The target is hydrogenase maturation protease: MSTPWVRCLILACGNTLRGDDGIGPFLCSWAGERFAGEPGVQTIARQQWTPDLAQDIANAESVLFIDCAVDLGPGQLLLRQIKAAPPAAVSTHHSGAAELLRLAQDLYNATPRRACLLTIGAGSVDLGEEFSAPMQAAIPNAKGLLELTLRQLLRRPTV

The starting design is an 85-residue minibinder: MKVKELVKELLKFIRKALEKGKSAEEFLKEMNKVISKFLSPSERKALKGKFERLAKKSKNYPNYKLFWEFLKEVLKVLKKKKKKK

Structure prediction before any mutation:
Amino acid sequence: MSTPWVRCLILACGNTLRGDDGIGPFLCSWAGERFAGEPGVQTIARQQWTPDLAQDIANAESVLFIDCAVDLGPGQLLLRQIKAAPPAAVSTHHSGAAELLRLAQDLYNATPRRACLLTIGAGSVDLGEEFSAPMQAAIPNAKGLLELTLRQLLRRPTV
Amino acid sequence: MKVKELVKELLKFIRKALEKGKSAEEFLKEMNKVISKFLSPSERKALKGKFERLAKKSKNYPNYKLFWEFLKEVLKVLKKKKKKK
């Protein structure tokens, strides 16, 4: 019998010293404070997602990944559900959200009931801590979508 | 399964190394202890050589990338071992 120990895990990736690349950790910190009174919410922010995070994912009922993207227009938001990468993806050269889900499944026989990825389009990743104008303009909508998503992920289906 | 247990041990070790900010040299030294249960001395020596080359190429990179690349190299050695059966 496997019972998740964390109801929702928020995993953010980004470098806070590289402009818009810091948006994931920024939103992750905000969500942690916003949901501080909610039992079962855990936040983890890293410069890069590392393979040790598979164990945290395996202990979570739901996971929300937060990252920035260069293939979205600056400040554009994209929220999608994601699944574990196919087994062949274990030969990839980098760790992404789908690969971490696959690793959790392979090692711990555990897949979160729901997994979502929120990406925000980067305008600038130049050295510095400030967000670009498009990213600044996107923050209120990103926070709103993040809060809505987290509240949906925290709902437990009735058996 | 021994492969899953090795990978889990490597993941625990990687987390500890990240938390303590270990150098590439410290990581390599301690990693050899972790893998000694599963790999022959010749396989460990070959893997050490690959890791040293990765560390040279990655000296200006955060250690996070080095740890992922090292895990990939260990998995390649384990795949070769499995195929030789």

All structures and binding outcomes here are computed predictions, and none has been checked by experiment.

What happens to affinity if the binder takes lysine 8 to arginine, tyrosine 64 to proline and leucine 71 to phenylalanine? Lys8 rests on the target's Tyr108, Tyr64 on Gln47, Gln48 and Thr50, and Leu71 on Pro51. Predicted affinity increases, and this variant becomes the current lead. Arg8 adds a hydrogen bond to the target's Leu107 backbone, Phe71 reaches Leu103 as well as Pro51, and Pro64 keeps only Thr50. The longer reach at 8 and 71 may explain the gain, though no edit is tested separately.

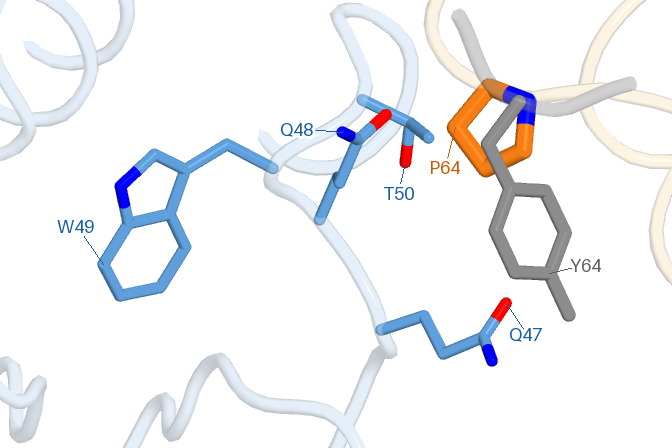
Tyrosine 64 to proline beside target residues Gln47 to Thr50, with the old side chain gray, the new one orange and the target's residues blue. Dashes in these pictures mark polar contacts in a single prediction; the discussion ignores those that don't recur across predictions.

Would lysine 65 to asparagine, tryptophan 68 to isoleucine and lysine 72 to tryptophan be a step backward? The lysines graze the target's Gln48 and Glu99, while Trp68 hydrogen-bonds to the Trp49 backbone and covers Thr50, Pro51, Glu99, Leu100 and Leu103. Yes, predicted binding worsens sharply. Asn65 hydrogen-bonds to Gln48, but Trp72 finds no lasting partner and Ile68 reaches only Gln48, Thr50 and Pro51. Isoleucine is probably too small to replace the broad indole ring.

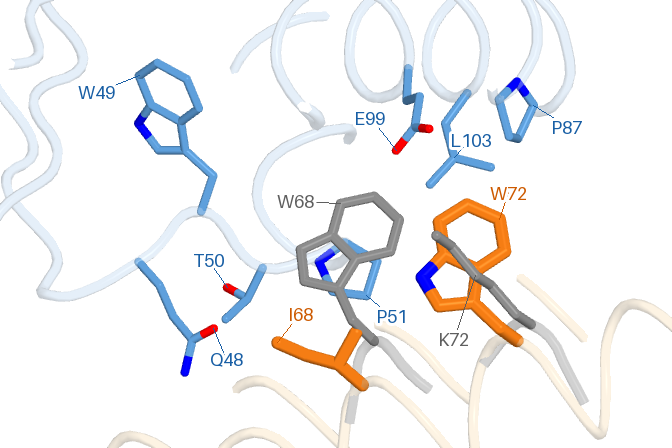
Tryptophan 68 to isoleucine and lysine 72 to tryptophan, with the target's Trp49, Pro51, Glu99 and Leu103.

Do leucine 11 to methionine, arginine 15 to leucine and lysine 72 to alanine improve binding? Leu11 lies against the target's Pro51 and Asp52, with a backbone hydrogen bond to Gln55, and Lys72 brushes Glu99. Arg15, despite the like charge of the target's nearby Arg46, forms salt bridges with Asp52 and Asp56 and hydrogen-bonds to the Asp52 backbone. No, predicted binding is far worse. The binder has no reliable placement, plausibly because leucine cannot pair with the aspartates.

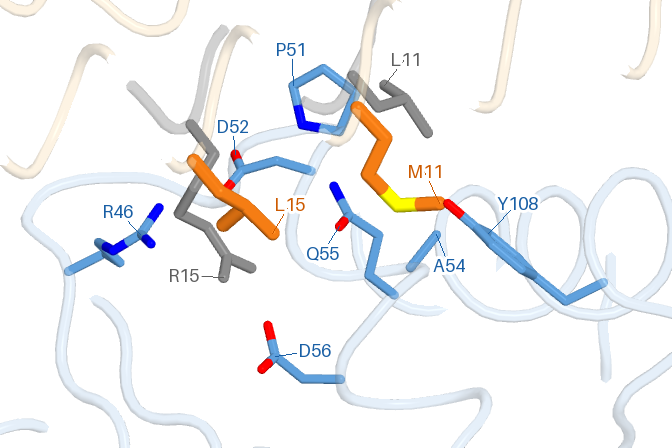
Leucine 11 to methionine and arginine 15 to leucine, laid onto the earlier pose near the target's Pro51, Asp52 and Asp56.

Is a variant with leucine 18 to isoleucine, leucine 28 to isoleucine and lysine 83 to arginine worth pursuing? Only Leu18 has a steady contact, with the target's Thr50. Yes, it is predicted to bind better and becomes the current lead. Ile18 stays on Thr50, the other two remain off the interface, and the binder's Leu11 picks up the target's Tyr108. Such small contact changes do not clearly explain the gain.

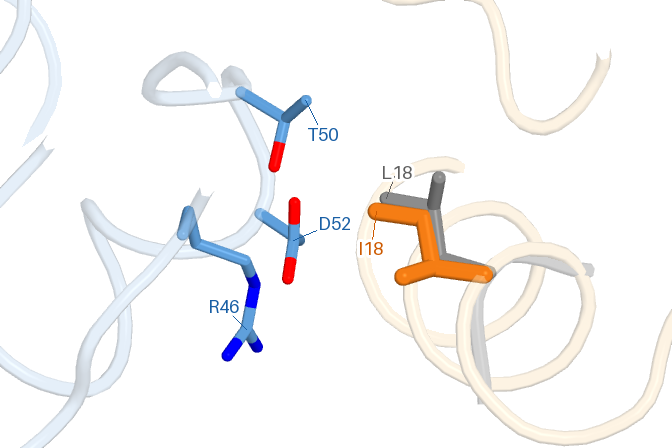
Leucine 18 to isoleucine, with the target's Arg46, Thr50 and Asp52.

Might arginine 15 to methionine, isoleucine 18 to arginine and proline 64 to serine make a weaker binder? Arg15 holds the target's aspartate pair, Ile18 touches Thr50, and Pro64 now meets both Gln48 and Thr50. Yes, a much weaker one in the model, with no dependable pose. Methionine has no charge to offer the aspartates, and an arginine at 18 apparently cannot compensate.

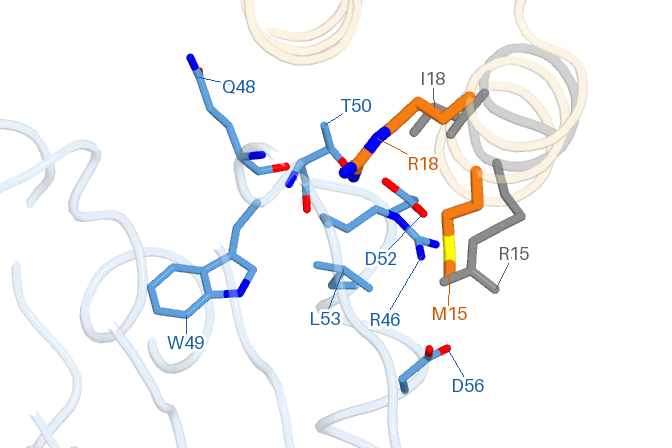
Arginine 15 to methionine and isoleucine 18 to arginine, overlaid on the earlier pose by the target's Arg46, Thr50, Asp52 and Asp56.

How does affinity respond to valine 7 to asparagine, arginine 15 to lysine and lysine 72 to alanine? Val7 sits on the target's Leu107, Arg15 bridges Asp52 and Asp56, and Lys72 pairs with Glu99 in the current lead. Predicted affinity falls steeply, and the docking becomes uncertain. Lysine keeps the charge at 15 but lacks arginine's broad hydrogen-bonding group. That may matter, as may giving up a nonpolar contact at 7 and a salt bridge at 72.

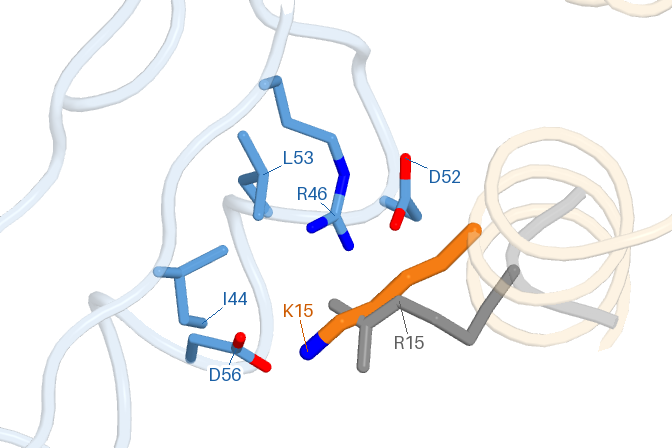
Arginine 15 to lysine, set on the earlier pose beside the target's Arg46, Asp52 and Asp56.

Would arginine 15 to tyrosine, proline 64 to leucine and tryptophan 68 to isoleucine set the binder back? These residues meet, respectively, the target's aspartate pair, Gln48 and Thr50, and the patch from Trp49 to Leu103. Yes, predicted binding worsens greatly. No convincing complex emerges, perhaps because the salt bridges and the large ring disappear together.

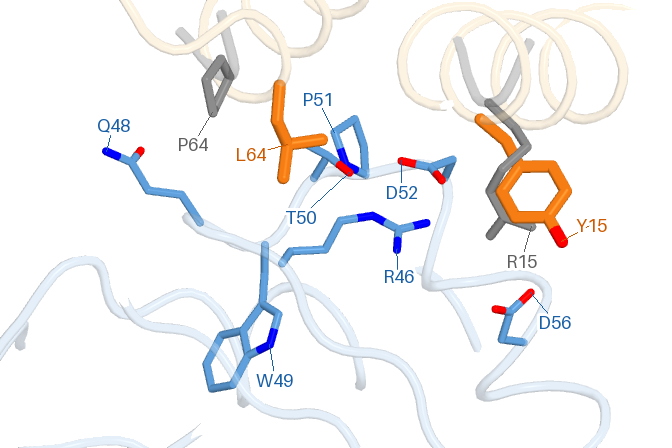
Arginine 15 to tyrosine and proline 64 to leucine, placed on the earlier pose near the target's Gln48, Thr50, Asp52 and Asp56.

Is binding improved by lysine 4 to leucine, lysine 12 to methionine and isoleucine 14 to threonine? Lys4 hydrogen-bonds to the target's Asp106 backbone, Lys12 skims Gln55, and Ile14 leans on Asp52. No, the prediction is much worse. Met12 settles against Gln55, but Leu4 only grazes Asp106 and Leu107, and Thr14 loses contact. The binder shifts, pulling its Pro64 off Gln48 and Thr50. The old residues at 4 and 14 may help hold the first helix in place.

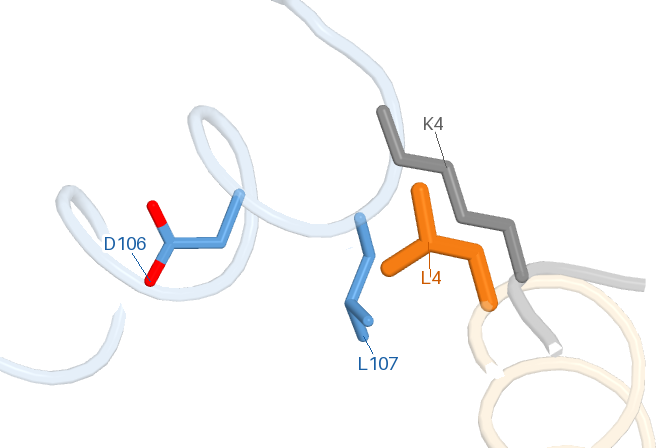
Lysine 4 to leucine beside the target's Asp106 and Leu107.

Does a variant with lysine 4 to glutamate, lysine 12 to arginine and phenylalanine 71 to tyrosine deserve pursuit? The lysines meet the target's Asp106 and, lightly, Gln55, while Phe71 covers Pro51 and Leu103. No, it is predicted to bind far worse. Glu4 has no steady contact, Arg12 still skims Gln55, and Tyr71 keeps only Leu103 as the binder's Phe67 takes up Pro51. Glutamate cannot donate lysine's hydrogen bond and may be repelled by Asp106, a possible cause of the loss.

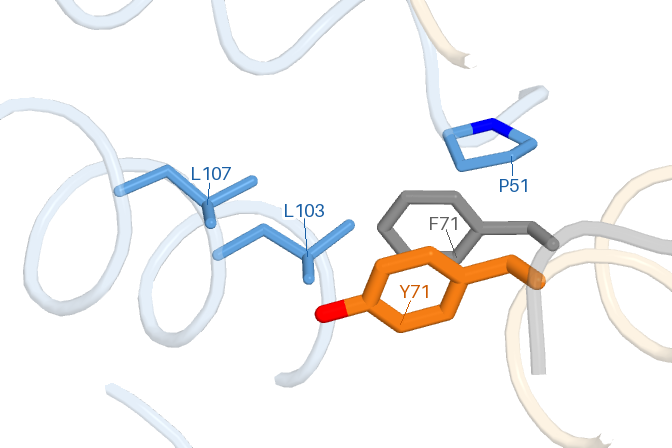
Phenylalanine 71 to tyrosine, with the target's Pro51, Leu103 and Leu107.

Could leucine 11 to phenylalanine, proline 64 to isoleucine and phenylalanine 67 to leucine weaken the binder? Leu11 nestles among the target's Pro51, Asp52 and Tyr108, Pro64 meets Gln48 and Thr50, and Phe67 lightly touches Thr50 and Pro51. Yes, it is expected to be far weaker, and its position is unresolved. A ring may crowd the space at 11, though the other edits could contribute.

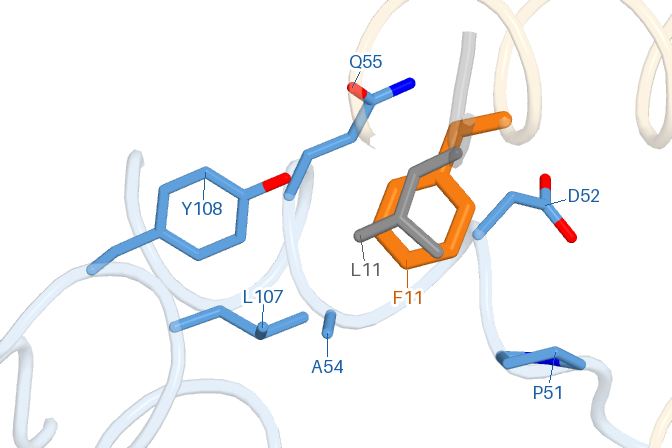
Leucine 11 to phenylalanine among the target's Pro51, Asp52, Gln55 and Tyr108.

What do lysine 4 to arginine, arginine 15 to histidine and phenylalanine 71 to tyrosine do to affinity? The old residues engage the target's Asp106 backbone, its aspartate pair, and Pro51 and Leu103, respectively. Computed affinity drops heavily, with no trustworthy pose. Histidine, short and mostly neutral, seems a poor partner for two carboxylates.

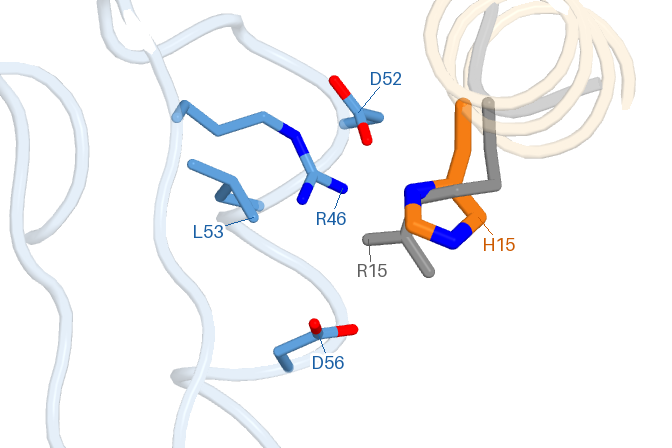
Arginine 15 to histidine, superimposed on the earlier pose near the target's Arg46, Asp52 and Asp56.

Would leucine 11 to isoleucine, phenylalanine 67 to histidine and phenylalanine 71 to proline lose ground? All three old side chains border the target's Pro51, with Leu11 also on Asp52 and Tyr108, and Phe71 on Leu103. Yes, modelled binding is far poorer. His67 packs against Pro51, but Ile11 touches only Asp52 and Gln55, and Pro71 loses the target. Nonpolar packing is thinner, and proline may also distort the binder's fourth helix.

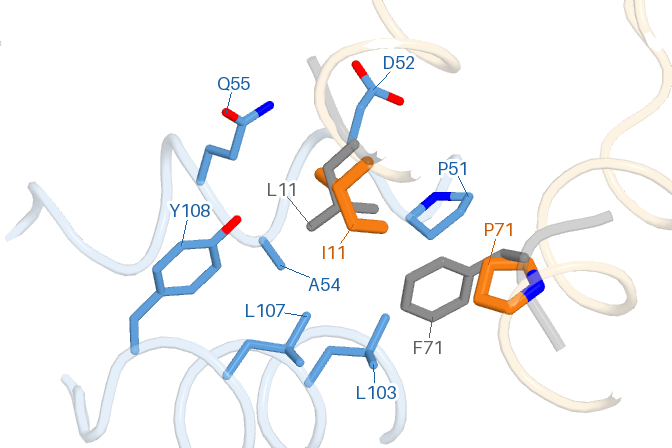
Leucine 11 to isoleucine and phenylalanine 71 to proline, with the target's Pro51, Asp52, Leu103 and Tyr108.

Do arginine 8 to leucine, arginine 15 to glutamine and phenylalanine 67 to aspartate help binding? Arg8 engages the target's Leu107 backbone and Tyr108, Arg15 the aspartates, and Phe67 the edge of Thr50 and Pro51. No, they make predicted binding much worse, leaving no credible pose. Removing two positive charges and adding a negative one probably suits this acidic surface badly.

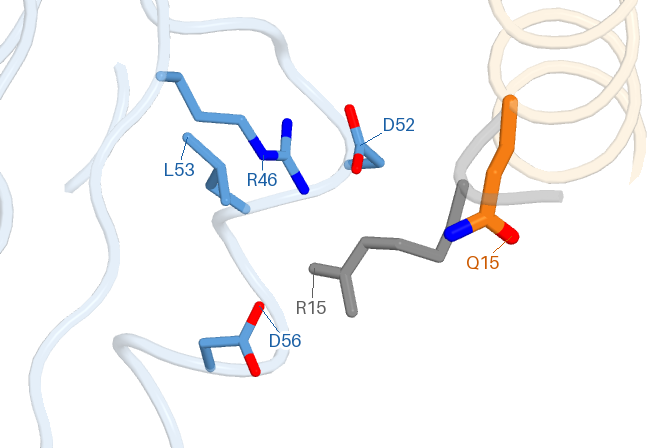
Arginine 15 to glutamine beside the target's Arg46, Asp52 and Asp56.

Is leucine 11 to glutamate, by itself, worth taking further? Leu11 fills the space between the target's Pro51, Asp52 and Tyr108. No, the variant is predicted to bind far worse and cannot be placed with confidence. Here a single edit is responsible, likely because it puts a negative charge against nonpolar rings and right beside Asp52.

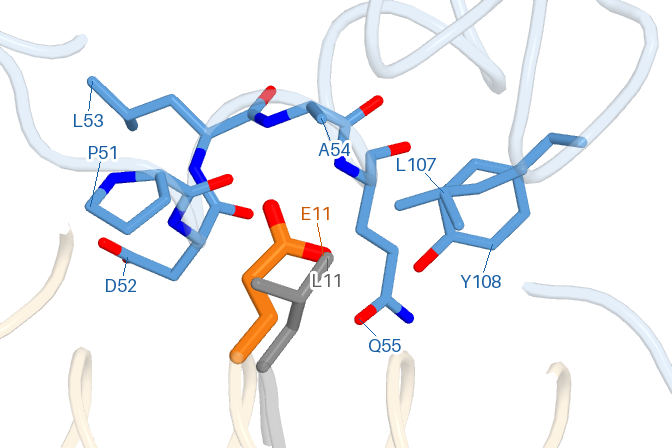
Leucine 11 to glutamate, laid onto the earlier pose among the target's Pro51, Asp52 and Tyr108.

Does phenylalanine 71 to tyrosine, by itself, make a weaker binder? Phe71 rests on the target's Pro51 and Leu103. Not weaker but stronger, by prediction, and this variant becomes the current lead. Tyr71 lies on Asp106 and Leu107, the binder's Lys4 and Arg8 also pack against Leu107, and its Pro62 reaches Pro51. Trp68 gives up Thr50 and its hydrogen bond to Trp49, and Pro64 leaves Gln48. The hydroxyl may favor this more polar setting. The two earlier losses involving Tyr71 therefore probably stem from the accompanying edits.

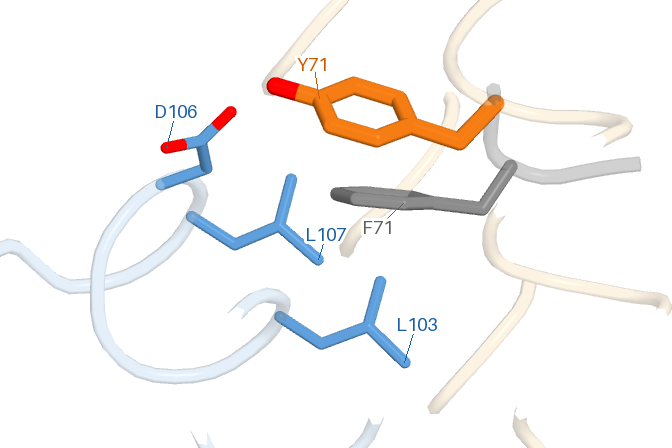
Phenylalanine 71 to tyrosine, with the old binder laid onto the new pose near the target's Leu103, Asp106 and Leu107.

This variant is the best overall, with a confidently modelled interface and far better predicted binding than the start: MKVKELVRELLKFIRKAIEKGKSAEEFIKEMNKVISKFLSPSERKALKGKFERLAKKSKNYPNPKLFWEFYKEVLKVLKKKKRKK

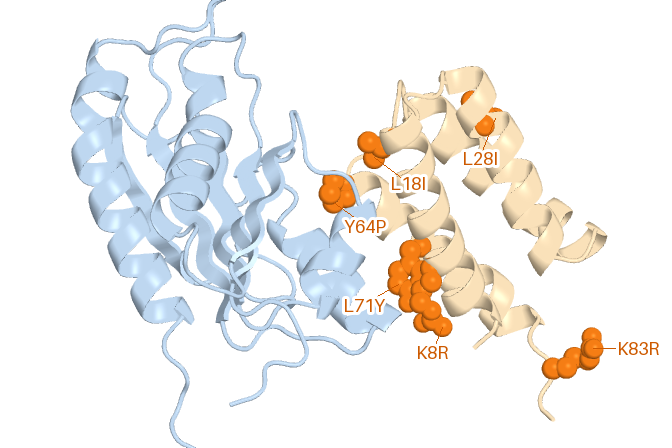
The final complex, target pale blue and binder pale orange, with side chains that differ from the start as orange spheres.

On the binder's first helix, the predictions favor leucine at 11, against the target's Pro51 and Tyr108, and arginine at 15, paired with Asp52 and Asp56. Every variant replacing either fares far worse, although Arg15 is never changed alone. They also favor positively charged hydrogen-bond donors at 4 and 8 for the target's Asp106 and Leu107 backbone, and branched nonpolar residues at 7, 14 and 18 for Leu107, Asp52 and Thr50.

Around the fourth helix, the favored arrangement has proline at 64 against the target's Trp49 and Thr50, followed by aromatic rings: Phe67 on Pro51 and Leu103, Trp68 along Glu99 to Asp106, and Tyr71 on Asp106 and Leu107. The predictions argue most directly against a negative charge at 11 and, from combined edits, against an acid at 4, losing Arg15, shrinking Trp68 or placing proline at 71.